# A two-helix minibinder against a Chloroflexota ester cyclase

The starting design is a 64-residue minibinder that sets two helices against a surface made mostly of loops. Its target is an ester cyclase from Chloroflexota, shown here as what may be a single domain of the protein.

Target sequence: MSTEDNKATVRRWIEEGGNQGNVAVFDELSAPNWVYHDPNFPDAHTLADYKRSITEARSAFPDFHTTIEDVIAEGDKVVMRSTWRGTNTGDFVTPMPLPATGKQVTVMTITIVRFAGGKAVEVWSVGDSLGLFQQLGLIPAPGQAS

Starting binder sequence: SPSEQEEAEDEILERVIRRARERIEEYERNGGDGKNAGQMAFIRAFLRAVEQYLAERRAARAAQ

All structures and outcomes below are computed predictions, and no binding has been measured.

On the binder's first helix, L13 rests on target L138, R15 on target P99, and V16 on target L98 and P99. Binder R19 lies against target P97 and forms a salt bridge with target D91.

On the second helix, binder G38 and Q39 make backbone hydrogen bonds to target D43, and Q39 also lies against target P95 and hydrogen-bonds to its backbone. Binder F42, I43 and F46 together cover a hydrophobic patch formed by target P95, M96, L98, F133 and L138. Binder Y53 sits on target L138, I139 and P140 and hydrogen-bonds to target Q144.

Every replacement is in the binder. Each variant is built on the running best and compared with it.

## I12H, R15E, Q39N and V50T

With I12H, R15E, Q39N and V50T, the variant ranks lower than the starting design. It has no reliable pose, so only the old contacts can be read. Asparagine is a carbon shorter than Q39 and may not reach the backbone of target P95. I12 and V50, which both graze target L138, become more polar, and the charge beside target P99 is reversed. The loss cannot be assigned to any one replacement.

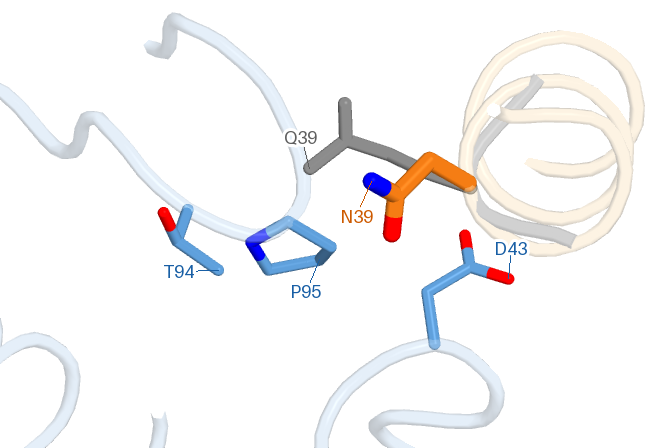
Q39N laid onto the earlier pose near target D43, T94 and P95, with the old side chain gray, the new one orange and target residues blue. Each close-up shows one of several predicted models, with close polar atoms joined by dashes; the text follows the consensus of the predictions, so the two can differ.

## R23L, K35R, A37G and Q39E

R23L, K35R, A37G and Q39E give a variant expected to be a weaker binder, with no clear placement on the target. R23, K35 and A37 make only glancing contacts to begin with. Glutamate at 39 would bring a negative charge close to target D43, and glycine at 37 could loosen the helix. Either might contribute.

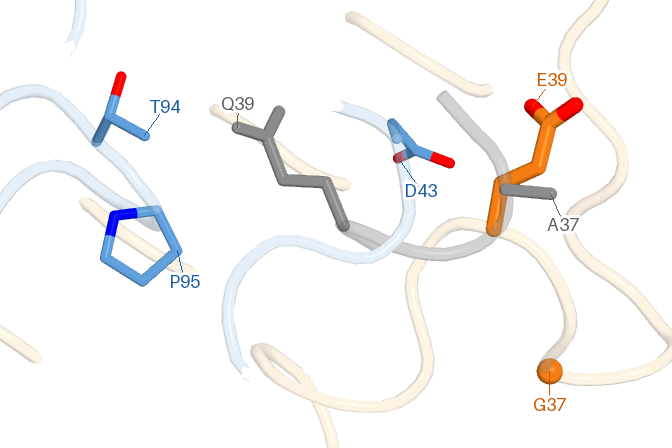
Q39E and A37G laid onto the earlier pose, with target D43, T94 and P95.

## L13K

L13K leaves the ranking about where it was. The leucine's packing on target L138 is lost and the lysine only brushes target G137, while binder E9 gains a salt bridge with target K103. The new ion pair may offset the lost hydrophobic contact. The starting design remains the running best.

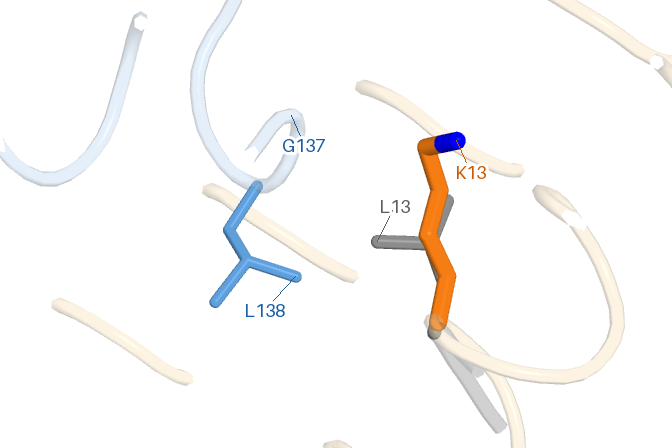
L13K beside target G137 and L138.

## I43M, F46M, V50W and Y53I

When I43M, F46M, V50W and Y53I are made together, the modelled interface deteriorates and the pose becomes uncertain. The new residues are all hydrophobic, but their shapes differ from the old ones. Flexible methionines replace I43 and F46 over target M96, a bulky tryptophan arrives near target L138, and isoleucine cannot make the Y53 hydrogen bond to target Q144. This suggests that the patch needs a fitting shape as well as nonpolar character.

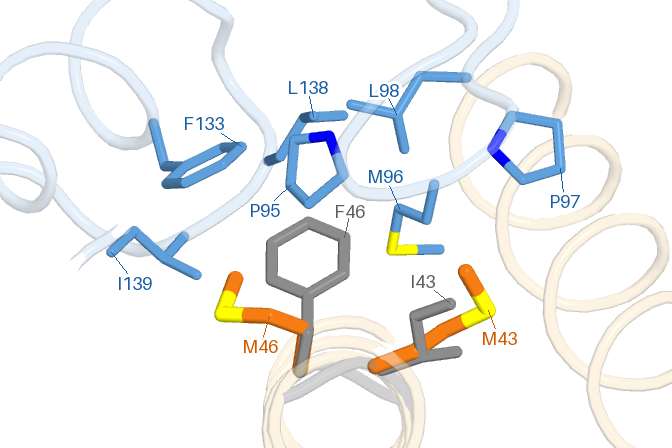
F46M and I43M laid onto the earlier pose, with target P95 to L98, F133, L138 and I139.

## L13F, R15M, R23K and Y53M

The combination of L13F, R15M, R23K and Y53M ranks lower, and no dependable binding mode emerges. L13 and Y53 both lean on target L138, so enlarging one and removing the other's ring and hydroxyl may disturb that shared contact. The replacements near target P99 and P97 cannot be judged separately.

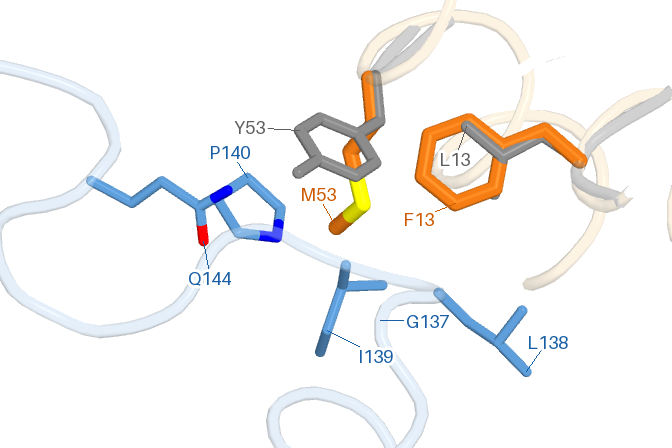
Y53M and L13F laid onto the earlier pose, with target G137 to P140 and Q144.

## R23T, K35Q, Q39F and F42K

R23T, K35Q, Q39F and F42K are predicted to weaken binding. Where this variant sits is unclear. Phenylalanine at 39 has no side-chain donor for the backbone of target P95, and lysine at 42 removes the ring that covered target P95 and F133. Those losses are plausible causes, though neither is isolated.

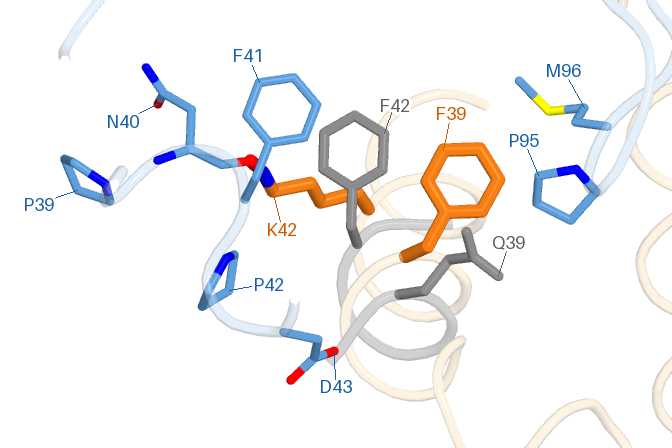
Q39F and F42K near target P39 to D43, P95 and M96.

## R19I

With R19I, the ranking is essentially unchanged. The salt bridge to target D91 disappears, but isoleucine keeps the contact with target P97 and adds one with target M96. Binder I43 also picks up target P95. Extra nonpolar packing appears to make up for the ion pair, and the running best keeps R19.

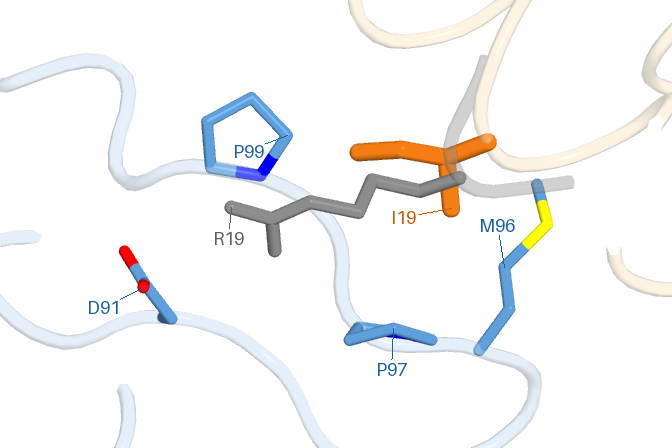
R19I with target D91, M96, P97 and P99.

## R15L, V16T, K35R and V50E

The modelled interface deteriorates with R15L, V16T, K35R and V50E, and the binder's position is poorly defined. Threonine brings a hydroxyl to where V16 meets target L98 and P99, and glutamate puts a charge near target L138. Polar groups are costly to bury against such side chains, which may explain the drop.

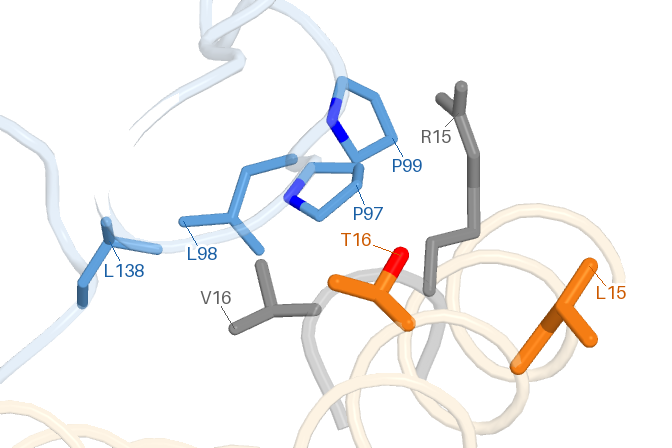
V16T and R15L with target P97, L98, P99 and L138.

## R15Y

On its own, R15Y ranks lower. The arginine lies against target P99, whereas the tyrosine variant cannot be placed with confidence. Aromatic rings often stack well on proline, but this one may be too bulky or rigid for the site. The starting design is still the running best.

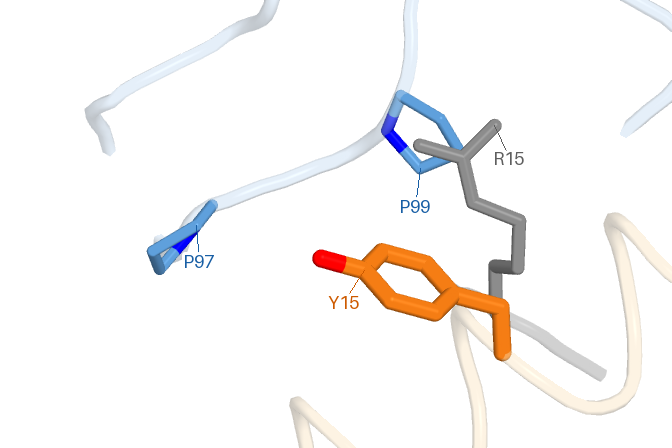
R15Y beside target P97 and P99.

## S1G, R23K, N36H and A49L

S1G, R23K, N36H and A49L yield a variant that ranks higher and becomes the running best. Where R23 only skimmed target V93 and P97, K23 settles on P97, presumably through its methylene chain. Position 1 stays clear of the target, while positions 36 and 49 still just graze target D43 and I139, respectively. K23 is the visible change, but the gain belongs to the set, and all four replacements are carried forward.

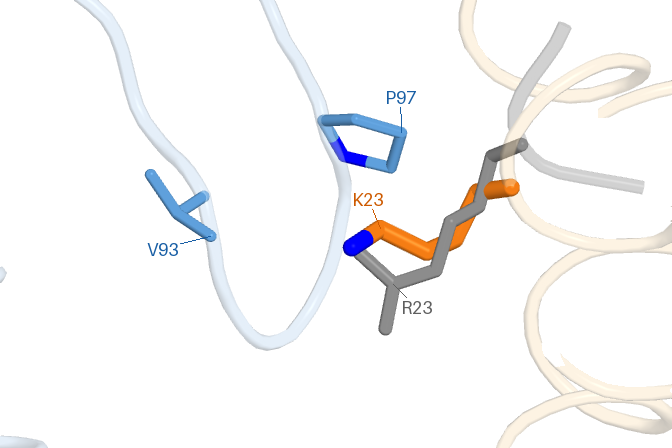
R23K beside target V93 and P97.

## L13Y, V16F, G38E and Q39M

With L13Y, V16F, G38E and Q39M, the variant is expected to be a much weaker binder than the new running best. It finds no convincing pose. The larger rings at 13 and 16 may crowd target L138, L98 and P99. Glutamate at 38 adds an acid where the binder backbone meets target D43, and methionine at 39 gives up the glutamine's hydrogen-bonding amide.

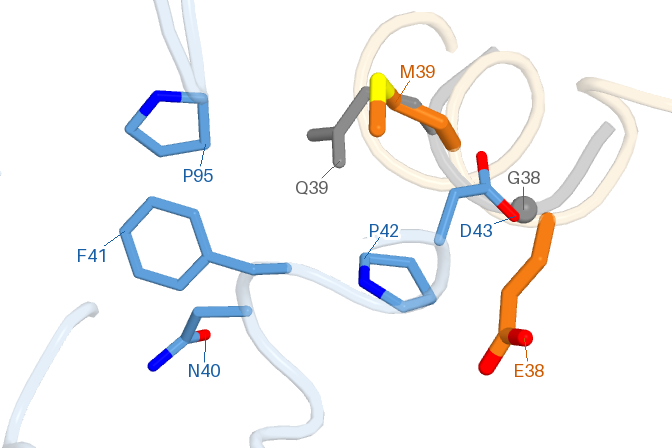
Q39M and G38E laid onto the earlier pose, with target N40 to D43 and P95.

## Q39R

Q39R alone ranks lower. Arginine might seem a natural partner for target D43, but the prediction offers no trustworthy pose in which to see that pairing. The glutamine both packs against target P95 and hydrogen-bonds to it, and a longer, charged side chain may not reproduce that fit among its present neighbours.

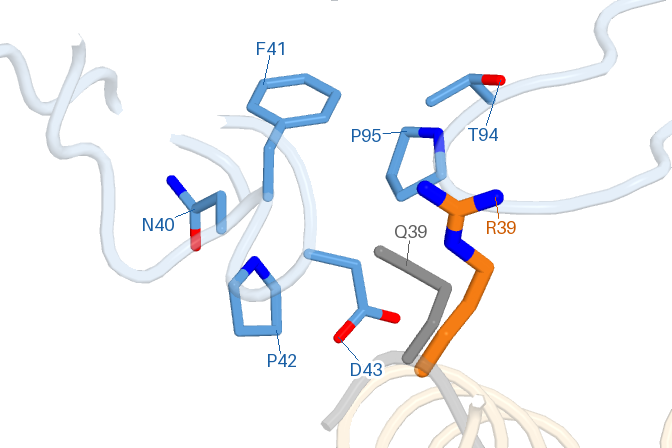
Q39R near target N40 to D43, T94 and P95.

## R15E

With R15E as the only replacement, the modelled interface improves greatly, and this variant becomes the running best. Glutamate lies on target P99 as arginine did, and binder R19 gains a contact with target L98. These small shifts hardly explain so large a gain. One possibility is that E15 steadies R19, a helical turn away, through an attraction that neither arginine nor tyrosine can offer. R15E was also in the first variant, where its companions or the different background may have masked the benefit.

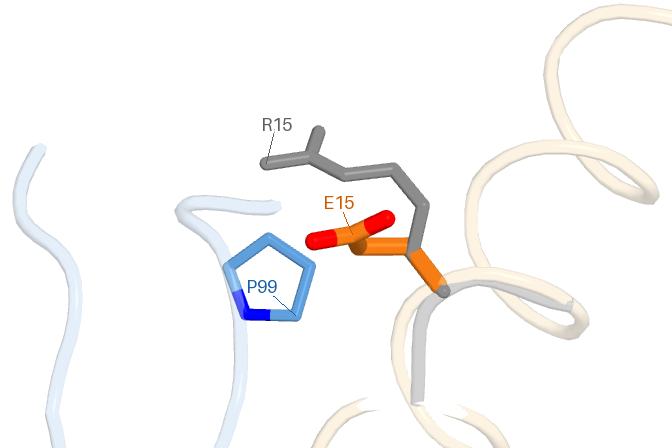
R15E beside target P99.

## V16A, A20M, Q39R and F42R

V16A, A20M, Q39R and F42R together rank higher, and all four pass into the running best.

On the first helix, the smaller A16 keeps target P99 but lets go of L98. Position 20 moves from target M96 to L98 as it grows to methionine, so the two replacements look like a complementary exchange of bulk. On the second helix, Q39 gives up its hydrogen bonds and packing, and F42 leaves target N40, P95 and F133. In their place, R39 and R42 both form salt bridges with target D43, and R42 also lies on target P42.

Elsewhere, binder E9 pairs with target K103, I12 meets target T101, and F46 gains target L98. Binder R19 loses target L98, I43 loses target P97, and G38 no longer hydrogen-bonds to target D43. Since Q39R ranked lower alone, its acceptance here probably depends on the other changes, including the earlier R15E.

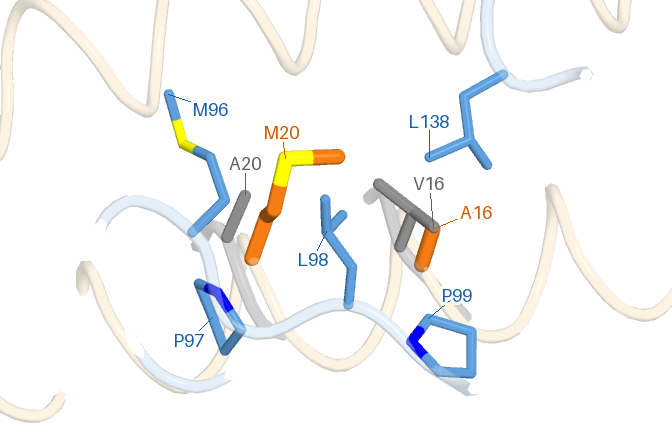
V16A and A20M with target M96 to P99 and L138.

## L13K on the updated design

This time L13K ranks far lower. The leucine's contact with target L138 gives way to an unresolved pose, although the same replacement was neutral in the starting design. There it came with a new salt bridge from binder E9 to target K103. The running best already has that bridge, so there may be nothing left to offset the lost packing.

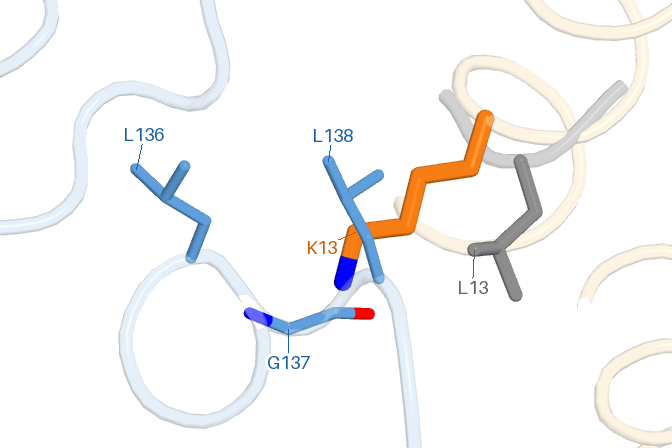
L13K laid onto the earlier pose, with target L136, G137 and L138.

## E7R

E7R makes no real difference to the ranking. Neither side chain makes steady contact with the target, which probably explains why the charge reversal is tolerated. It is not carried forward.

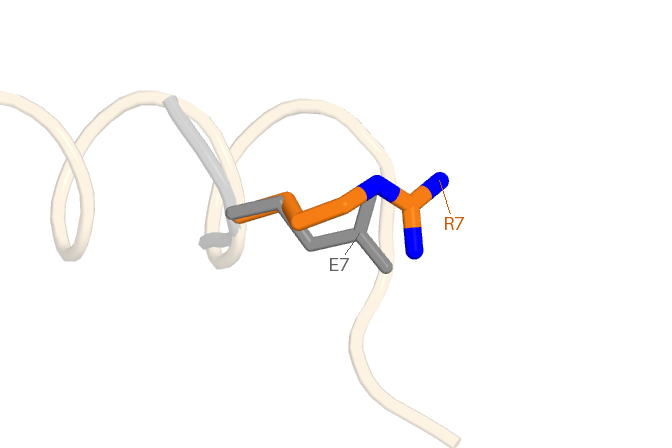
E7R, with no target residue close enough to be drawn.

## The overall best design

The best design carries S1G, R15E, V16A, A20M, R23K, N36H, Q39R, F42R and A49L. It ranks far higher than the start, and its interface is predicted with confidence.

Final binder sequence: GPSEQEEAEDEILEEAIRRMREKIEEYERNGGDGKHAGRMARIRAFLRLVEQYLAERRAARAAQ

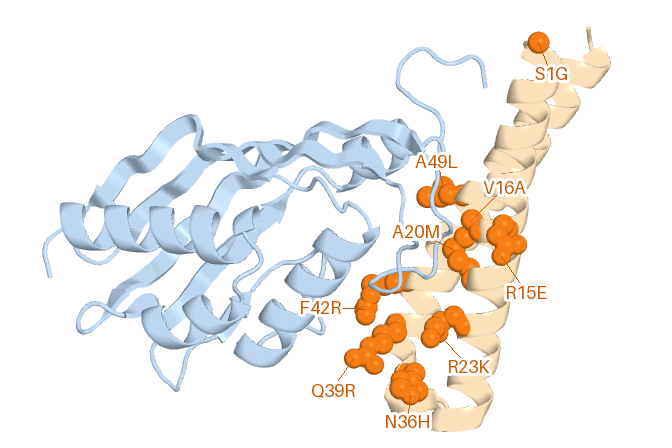
The whole final complex, with the target pale blue, the binder pale orange and side chains that differ from the start as orange spheres.

## What this target wants from a binder

The predictions favor close nonpolar packing along target M96 to P99 and around F133, L138 and I139. Binder L13 covers target L138, I43 and F46 cover M96, and F46 extends to L98, F133 and I139. Y53 supplies a ring for target L138 to P140 and a hydrogen bond to Q144. Support for keeping leucine at 13 is direct, while positions 43, 46 and 53 were changed only in groups.

Along target P97 to P99, the clearest preference is glutamate at binder position 15. Alanine at 16, methionine at 20 and lysine at 23 are favored as parts of larger sets, and position 19 accepted either arginine or isoleucine in the starting design. Around the hydrophobic patch, the best design matches charges: binder E9 with target K103, R19 with target D91, and R39 and R42 with target D43.

The predictions argue against tyrosine at 15, lysine at 13 in the final interface, and arginine at 39 without supporting changes. More tentatively, they disfavor acids near target D43, larger aromatics at 13 and 16, and polar groups facing the hydrophobic patch.